The target is the 14 kDa phosphohistidine phosphatase from Sar: MASSGPTTNAQDQAEAAAMRKGEGRGGTIAGLPPCAIEDGLQKYVLIQVGEGHLVRGAVSAAYHRDAAQPCVEQLSALGVDYEVLGGGRIALDRASKSIKIYGFSYGFPWQGRPRHDITADVVQAHFPGWTVTTSDEGY

The starting binder is a nanobody: QVQLVESGGGLVQPGGRLRLSCAASGFTFNLWVMQWYRQSPGTERELVAAISNDGIVTDYGDSVKGRFTISRDNAKTTVYLEMNSLKPEDTATYYCSALRHSTQYWGRGTQVTVSS

Co-folded model of the target and the binder:
């Protein structure tokens, strides 16, 4: 009970739903990095673009939509089709070279099972010597 | 069928050099992180070096930084470990590993012995 509860409300969920999927105009990704995450405990989202995926996390994100917003704006400006598949948390500990991926997002609920396994693949490629683990538990 | 086959191990004097190779087959090599591990008798297997699927990001164990270099050739589906300034403490069985999602494949290993 001492852990922070969900940082969401009806407004957040409505705004997340509105940005969840974008229809492009034939644009393509122009050099967006597959993984952009920070040191520490952060909210993250997994974004699908074509057959590929982007991972975005931000320690400062109050809502999962905050973690998604900069990338969604970039994709929209580029005219790229995308979908935010879901979200959760990433705990990045640089001292132990470990990354834990877990939880979920109220704003971007997973359709089906959480796909932290996809997030782990993207993250592991960016941190090839680190220990990357996943859990469907927690928030 | 997934295969990881290490080669290039052997006996070398302190200060010498060796180049290990790991030929991979049975999976889409350019989607996988590749790693080298080593293990001496009575110890746990430890990470020596790792390289991202596209070859751009590398990482090394502290004891080998500056002496070992990992590289990969995606066209030949092969990962390499260039080992310079070898020390007796580098003596171990060296294992090639491929990692993607939560799946990890292992080679059978190649022995490196550094001894005068």
């Amino acid at each position: 009970m001492a852990s922070s509860g969900p940082t969401t409300n009806a407004q957040d969920q409505a705004e997340a739903a509105a940005m969840r999927k974008g229809e492009g105009r034939g644009g393509t990704i122009a050099g967006l990095p597959p993984c952009a995450i920070e040191d520490g405990l952060q909210k993250y989202v997994l974004i699908q673009v074509g057959e590929g995926h982007l991972v975005r996390g931000a320690v400062s994100a109050a809502y999962h939509r905050d973690a998604a917003q900069p990338c969604v704006e970039q994709l929209s400006a580029l005219g790229v089709d995308y979908e935010v598949l879901g979200g959760g948390r990433i705990a990045l500990d640089r001292a132990s070279k470990s990354i834990k991926i877990y939880g979920f997002s109220y704003g971007f609920p997973w359709q089906g099972r959480p796909r932290h396994d996809i997030t782990a693949d993207v993250v592991q490629a960016h941190f090839p010597g680190w220990t990357v683990t996943t859990s469907d538990e927690g928030y | 069928q997934v295969q990881l086959v290490e080669s290039g191990g052997g006996l070398v004097q302190p200060g010498g050099r060796l180049r290990l190779s790991c030929a991979a087959s049975g999976f889409t090599f350019n989607l996988w992180v590749m790693q080298w591990y080593r293990q001496s008798p009575g110890t746990e297997r430890e990470l020596v070096a790792a390289i991202s699927n596209d070859g751009i990001v590398t990482d090394y164990g502290d004891s080998v930084k500056g002496r070992f270099t990992i590289s990969r050739d995606n066209a030949k589906t092969t990962v390499y470990l260039e080992m310079n300034s070898l020390k007796p403490e580098d003596t171990a069985t060296y294992y090639c590993s491929a990692l993607r999602h939560s799946t990890q494949y292992w080679g059978r290993g190649t022995q490196v012995t550094v001894s005068s």

The site comprises a helical stretch of the target, including Asp117, Asp121, Gln124 and Ala125, the following loop at Pro128 and Gly129, and nearby strand residues. The binder's CDR3 meets the helix, while its Val33, Gln35, Ala50 and Val57 gather around target Pro128. Numbering runs sequentially along each chain and follows no antibody scheme.

All structures and changes in binding described here are computed, and none has been checked by experiment. Each step makes a substitution in the running best, which at first is the starting nanobody.

## Step 1: Tyrosine at 52

Problem: What does p.Ser52Tyr, in CDR2, do to the binder?

Solution: It is predicted to weaken binding greatly. Ser52 rests against target Ala125, whereas the tyrosine variant cannot be placed reliably on the target. The ring probably needs more room than the helix allows.

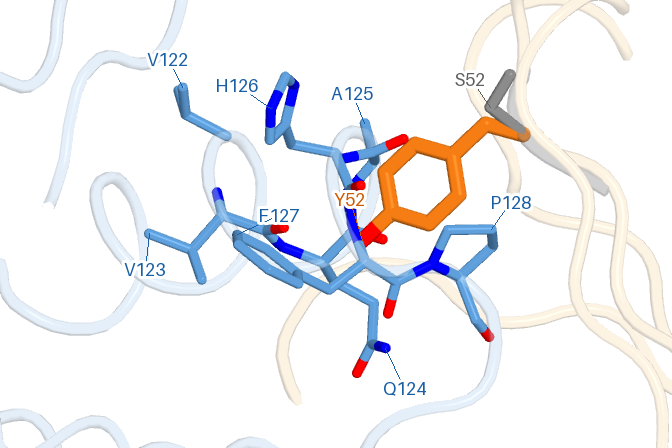
Binder p.Ser52Tyr is overlaid on the earlier pose near target Gln124, Ala125 and Pro128, with the old side chain gray, the new one orange and target residues blue. Throughout, dashed lines are the polar contacts of just the one model drawn; the text goes by what most predictions agree on, which may be fewer bonds.

## Step 2: Glutamine at 99

Problem: How does CDR3 respond to the polar substitution p.Leu99Gln?

Solution: The variant is a poorer predicted binder. Leu99 packs against target Gln124, but glutamine only grazes Gln124, Trp130 and Thr131. Binder His101 gains contact with target Ala120, apparently too little to repay the lost packing.

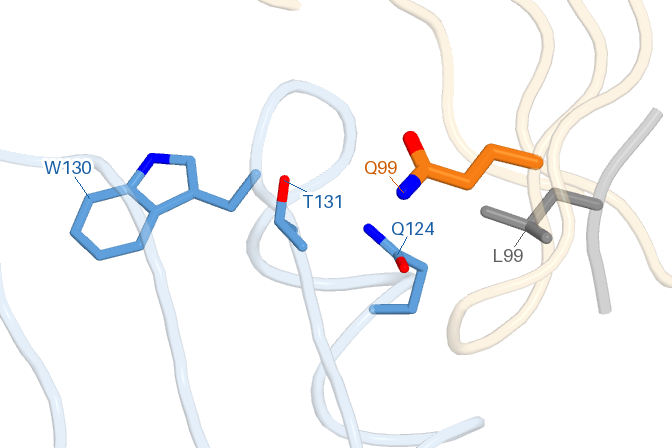
Binder p.Leu99Gln is shown with target Gln124, Trp130 and Thr131.

## Step 3: Aspartate at 47

Problem: What follows when p.Leu47Asp puts a charge in the framework?

Solution: Predicted binding falls sharply. Leu47 covers target Gly129, and with aspartate no dependable binding arrangement emerges. Glycine offers no countercharge, so this patch may prefer a nonpolar neighbor.

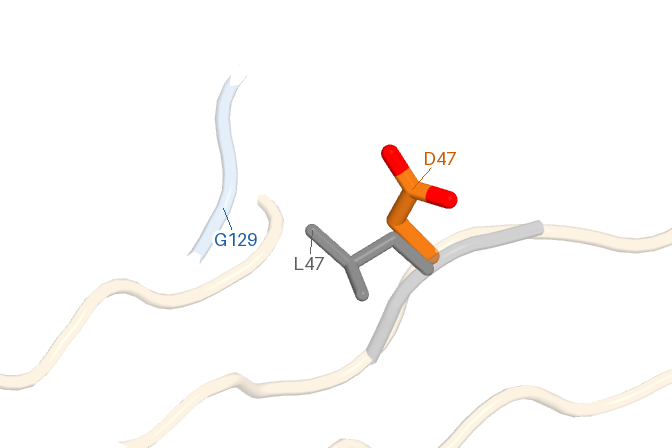
Binder p.Leu47Asp is overlaid on the earlier pose beside target Gly129.

## Step 4: Tyrosine at 51

Problem: Does p.Ile51Tyr, in CDR2, help or hurt?

Solution: It gives a far poorer predicted binder. Ile51 only brushes target Pro128, yet tyrosine leaves the whole complex uncertain. So faint a contact does not explain the loss, though the ring might disturb the nanobody's own packing.

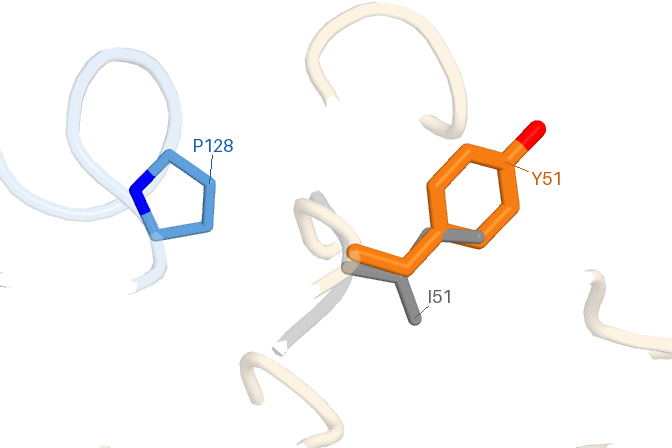
Binder p.Ile51Tyr is shown with target Pro128.

## Step 5: Glutamine at 52

Problem: How does the flexible, neutral side chain of p.Ser52Gln fare?

Solution: Binding is predicted to be much weaker. Serine's fit against target Ala125 gives way to an unsettled pose, suggesting that flexibility cannot offset the added length.

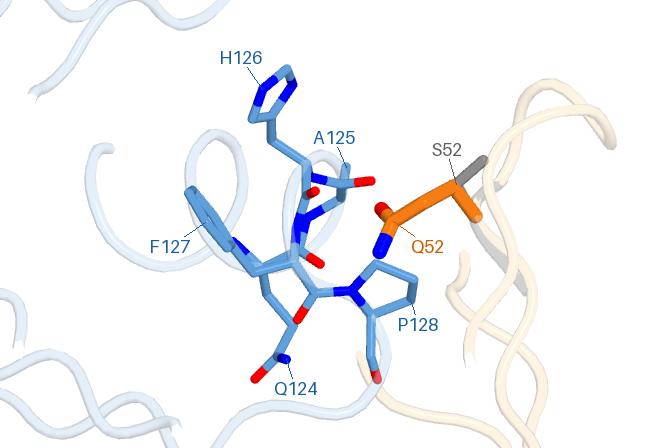
Binder p.Ser52Gln is overlaid on the earlier pose near target Gln124, Ala125 and His126.

## Step 6: Lysine at 52

Problem: What does a positive charge bring in p.Ser52Lys?

Solution: This is a much poorer predicted binder. Where serine sits against target Ala125, lysine yields no trustworthy placement. Alanine cannot pair with the charge, and the long chain probably crowds the helix.

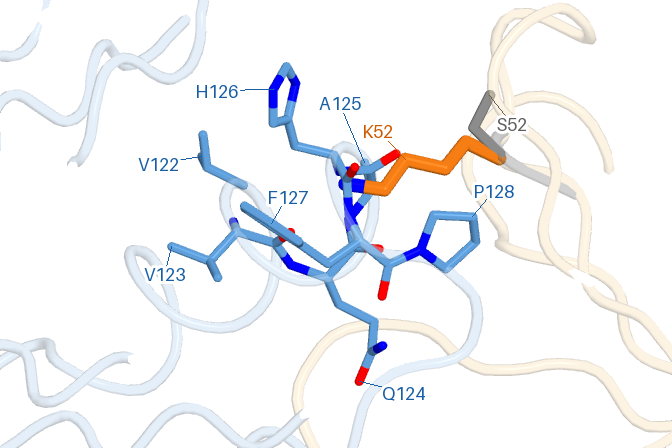
Binder p.Ser52Lys is overlaid on the earlier pose near target Ala125, His126 and Phe127.

## Step 7: Tryptophan at 52

Problem: What comes of the broad aromatic surface of p.Ser52Trp?

Solution: It is predicted to weaken binding severely. No convincing interface replaces the one in which serine meets target Ala125. A large ring adds packing only where it fits, and space here seems scarce.

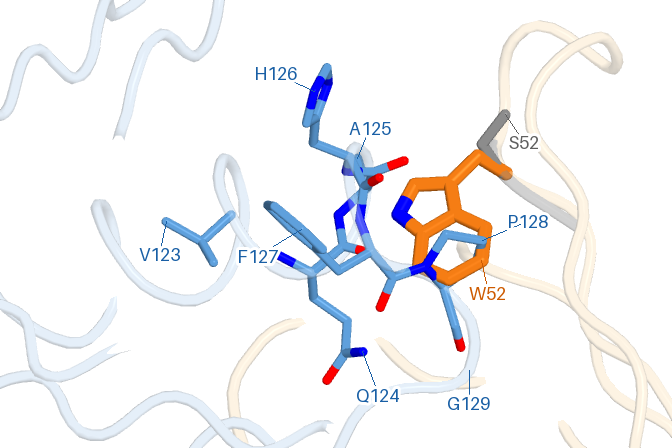
Binder p.Ser52Trp is overlaid on the earlier pose near target Ala125, Pro128 and Gly129.

## Step 8: Threonine at 52

Problem: What about p.Ser52Thr, which keeps the hydroxyl and adds a methyl group?

Solution: Even this is a far poorer predicted binder. Serine nestles against target Ala125, but with threonine the nanobody's position is unresolved. The fit may be too close for a branch beside the backbone.

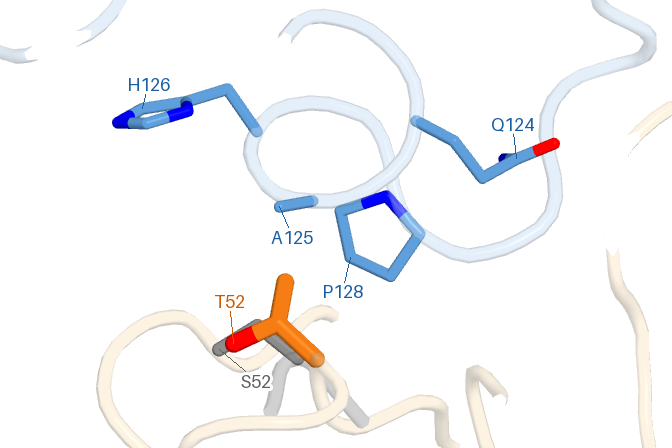
Binder p.Ser52Thr is shown with target Gln124, Ala125, His126 and Pro128.

## Step 9: Valine at 100

Problem: How does p.Arg100Val, in CDR3, compare with the running best?

Solution: Predicted binding is far weaker. Arg100 forms a salt bridge with target Asp121, which short, uncharged valine cannot do. That loss plausibly explains why the variant finds no reliable pose.

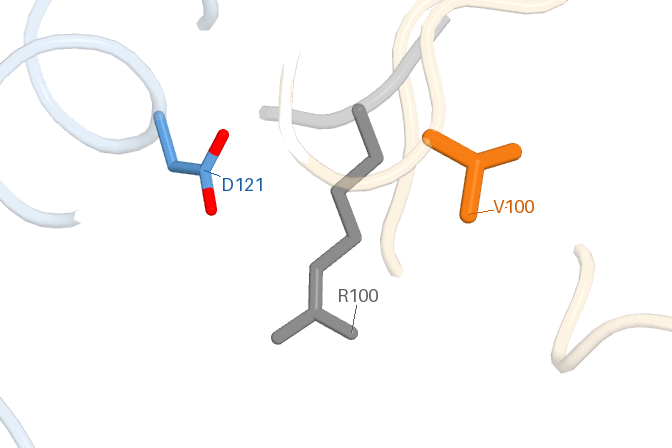
Binder p.Arg100Val is shown with target Asp121.

## Step 10: Aspartate at 100

Problem: What happens when p.Arg100Asp reverses the charge?

Solution: The reversal is predicted to weaken binding greatly. The salt bridge to target Asp121 is no longer possible, and the complex becomes uncertain. The facing carboxylates would probably repel each other.

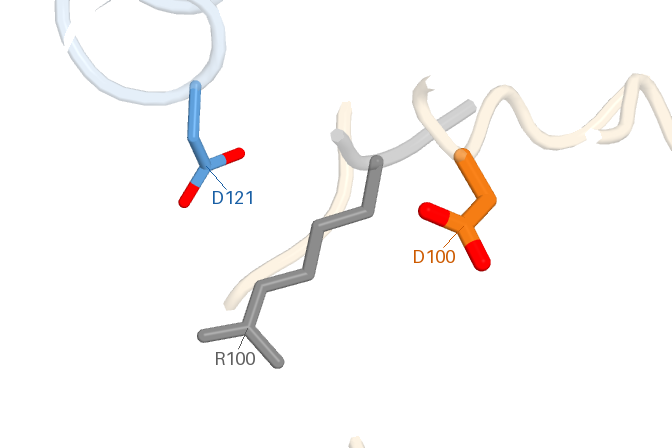
Binder p.Arg100Asp is overlaid on the earlier pose beside target Asp121.

## Step 11: Histidine at 53

Problem: What is the effect of p.Asn53His, in CDR2?

Solution: Predicted binding is about the same, and the starting nanobody remains the running best. Histidine, like asparagine, only skims target Ala125. Binder Arg100 loses its salt bridge to target Asp121, and the contacts do not explain why this carries no clear cost.

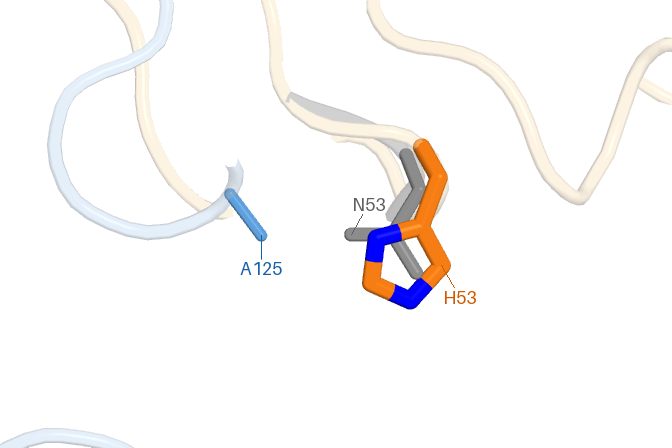
Binder p.Asn53His is shown with target Ala125.

## Step 12: Lysine at 100

Problem: What does p.Arg100Lys do by exchanging one positive side chain for another?

Solution: It is predicted to strengthen binding and joins the running best. Lysine keeps the salt bridge to target Asp121, while binder His101 trades its packing against Asp121 for a hydrogen bond from its own backbone. The slimmer charged group may let the loop settle more favorably.

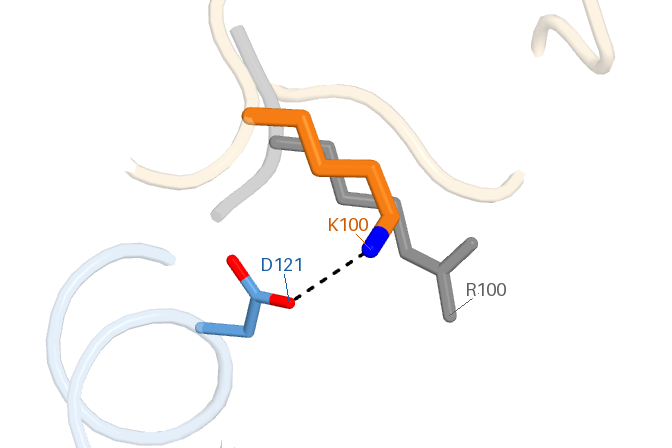
Binder p.Arg100Lys is shown with target Asp121.

## Step 13: Valine at 99

Problem: With Lys100 in place, how does p.Leu99Val fare?

Solution: The variant is a better predicted binder and becomes the running best. Valine lies against target Gln124 as leucine does, so the contacts alone do not explain the gain. Its compact, branched shape may steady CDR3 while preserving the packing that Gln99 gives up.

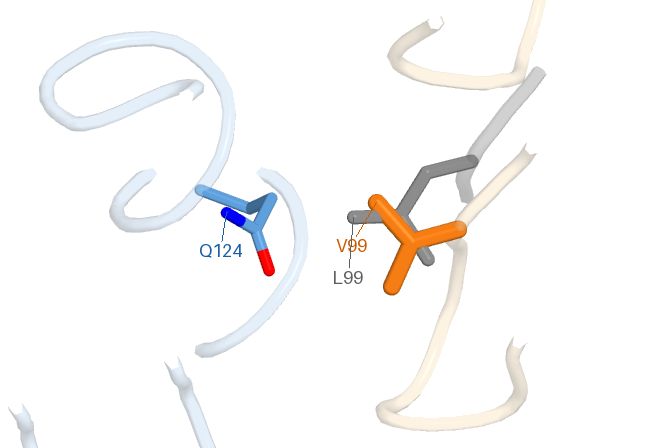
Binder p.Leu99Val is shown with target Gln124.

## Step 14: Lysine at 53

Problem: What follows from adding a charge to CDR2 with p.Asn53Lys?

Solution: Predicted binding drops steeply. Asparagine lightly touches target Ala125, while lysine has no consistent partner. Losing so little hardly accounts for the drop, but since histidine is tolerated, lysine's length or charge may be responsible.

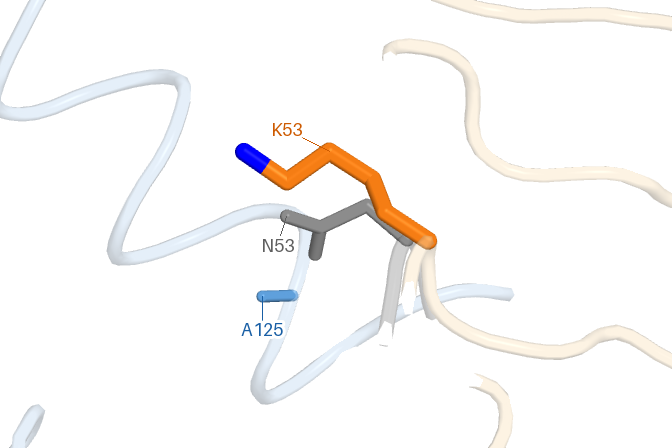
Binder p.Asn53Lys is shown with target Ala125.

## Step 15: Arginine at 47

Problem: How does the framework substitution p.Leu47Arg turn out?

Solution: It makes a far poorer predicted binder. Arginine keeps leucine's packing against target Gly129 and adds hydrogen bonds to that residue's backbone and to Thr131. Binder Asp59 also gains a salt bridge with target Lys97 and contact with Gly129. These additions do not explain the loss, although partly burying a charge may cost more than they return, as could also apply to Asp47.

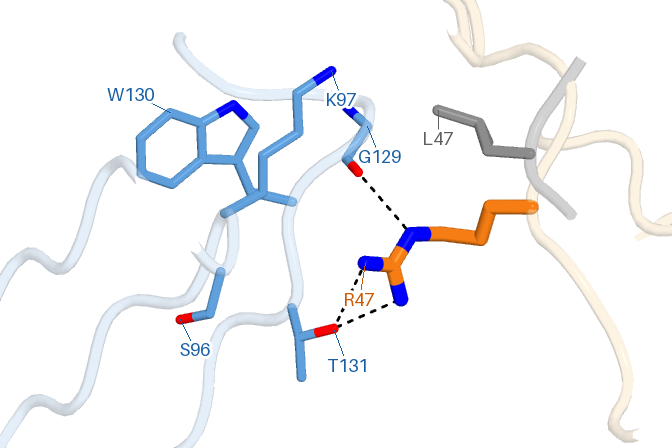
Binder p.Leu47Arg is shown with target Lys97, Gly129 and Thr131.

## Step 16: Phenylalanine at 47

Problem: What does an aromatic ring do in p.Leu47Phe?

Solution: Predicted binding is essentially unchanged, so Leu47 stays. Either side chain covers target Gly129, suggesting that nonpolar character matters more here than exact shape.

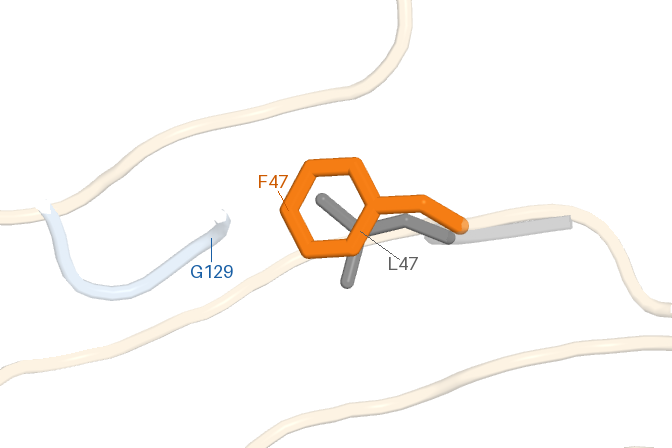
Binder p.Leu47Phe is shown with target Gly129.

## Step 17: Serine at 101

Problem: What happens when p.His101Ser shrinks a CDR3 side chain?

Solution: It is predicted to strengthen binding and is kept. His101 leans on target Asp117 and hydrogen bonds to Asp121 through its backbone and side chain. Serine gives up the Asp117 contact but retains this bonding to Asp121, perhaps with less strain.

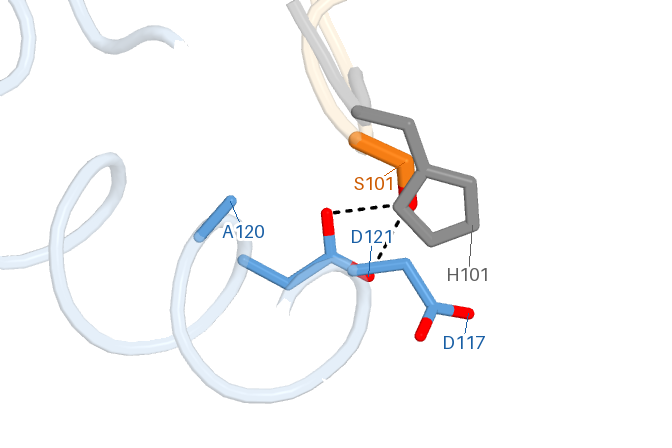
Binder p.His101Ser is shown with target Asp117, Ala120 and Asp121.

## The resulting nanobody

The overall best carries p.Leu99Val + p.Arg100Lys + p.His101Ser and is a far better predicted binder than the start, with a confidently modelled interface.

Its sequence is: QVQLVESGGGLVQPGGRLRLSCAASGFTFNLWVMQWYRQSPGTERELVAAISNDGIVTDYGDSVKGRFTISRDNAKTTVYLEMNSLKPEDTATYYCSAVKSSTQYWGRGTQVTVSS

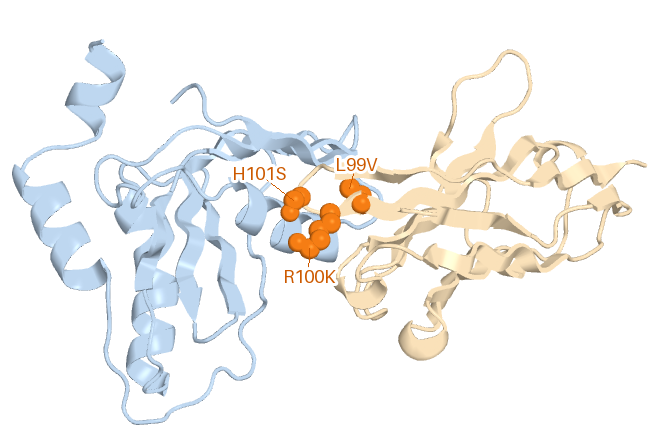
The whole final complex shows the target in pale blue and the binder in pale orange, with binder Val99, Lys100 and Ser101 as orange spheres.

## What this target wants

The predictions favor a CDR3 fitted to the target helix. That means a compact nonpolar residue at binder position 99 against target Gln124, a positive charge at 100, preferably lysine, and a small hydrogen-bonding residue at 101, the latter two engaging target Asp121. In the final model, binder Ser102 also hydrogen bonds to the backbone of target Val132.

At the target loop, binder Val33, Ala50 and Val57 pack around Pro128, and binder Gln35 hydrogen bonds to its backbone, though no step tests these positions. Nearby, the predictions favor leucine or phenylalanine at binder position 47 over target Gly129, and serine at 52 against target Ala125.

They disfavor side chains larger than serine at 52, a charge of either sign at 47, tyrosine at 51, lysine at 53, glutamine at 99, and loss of the positive charge at 100.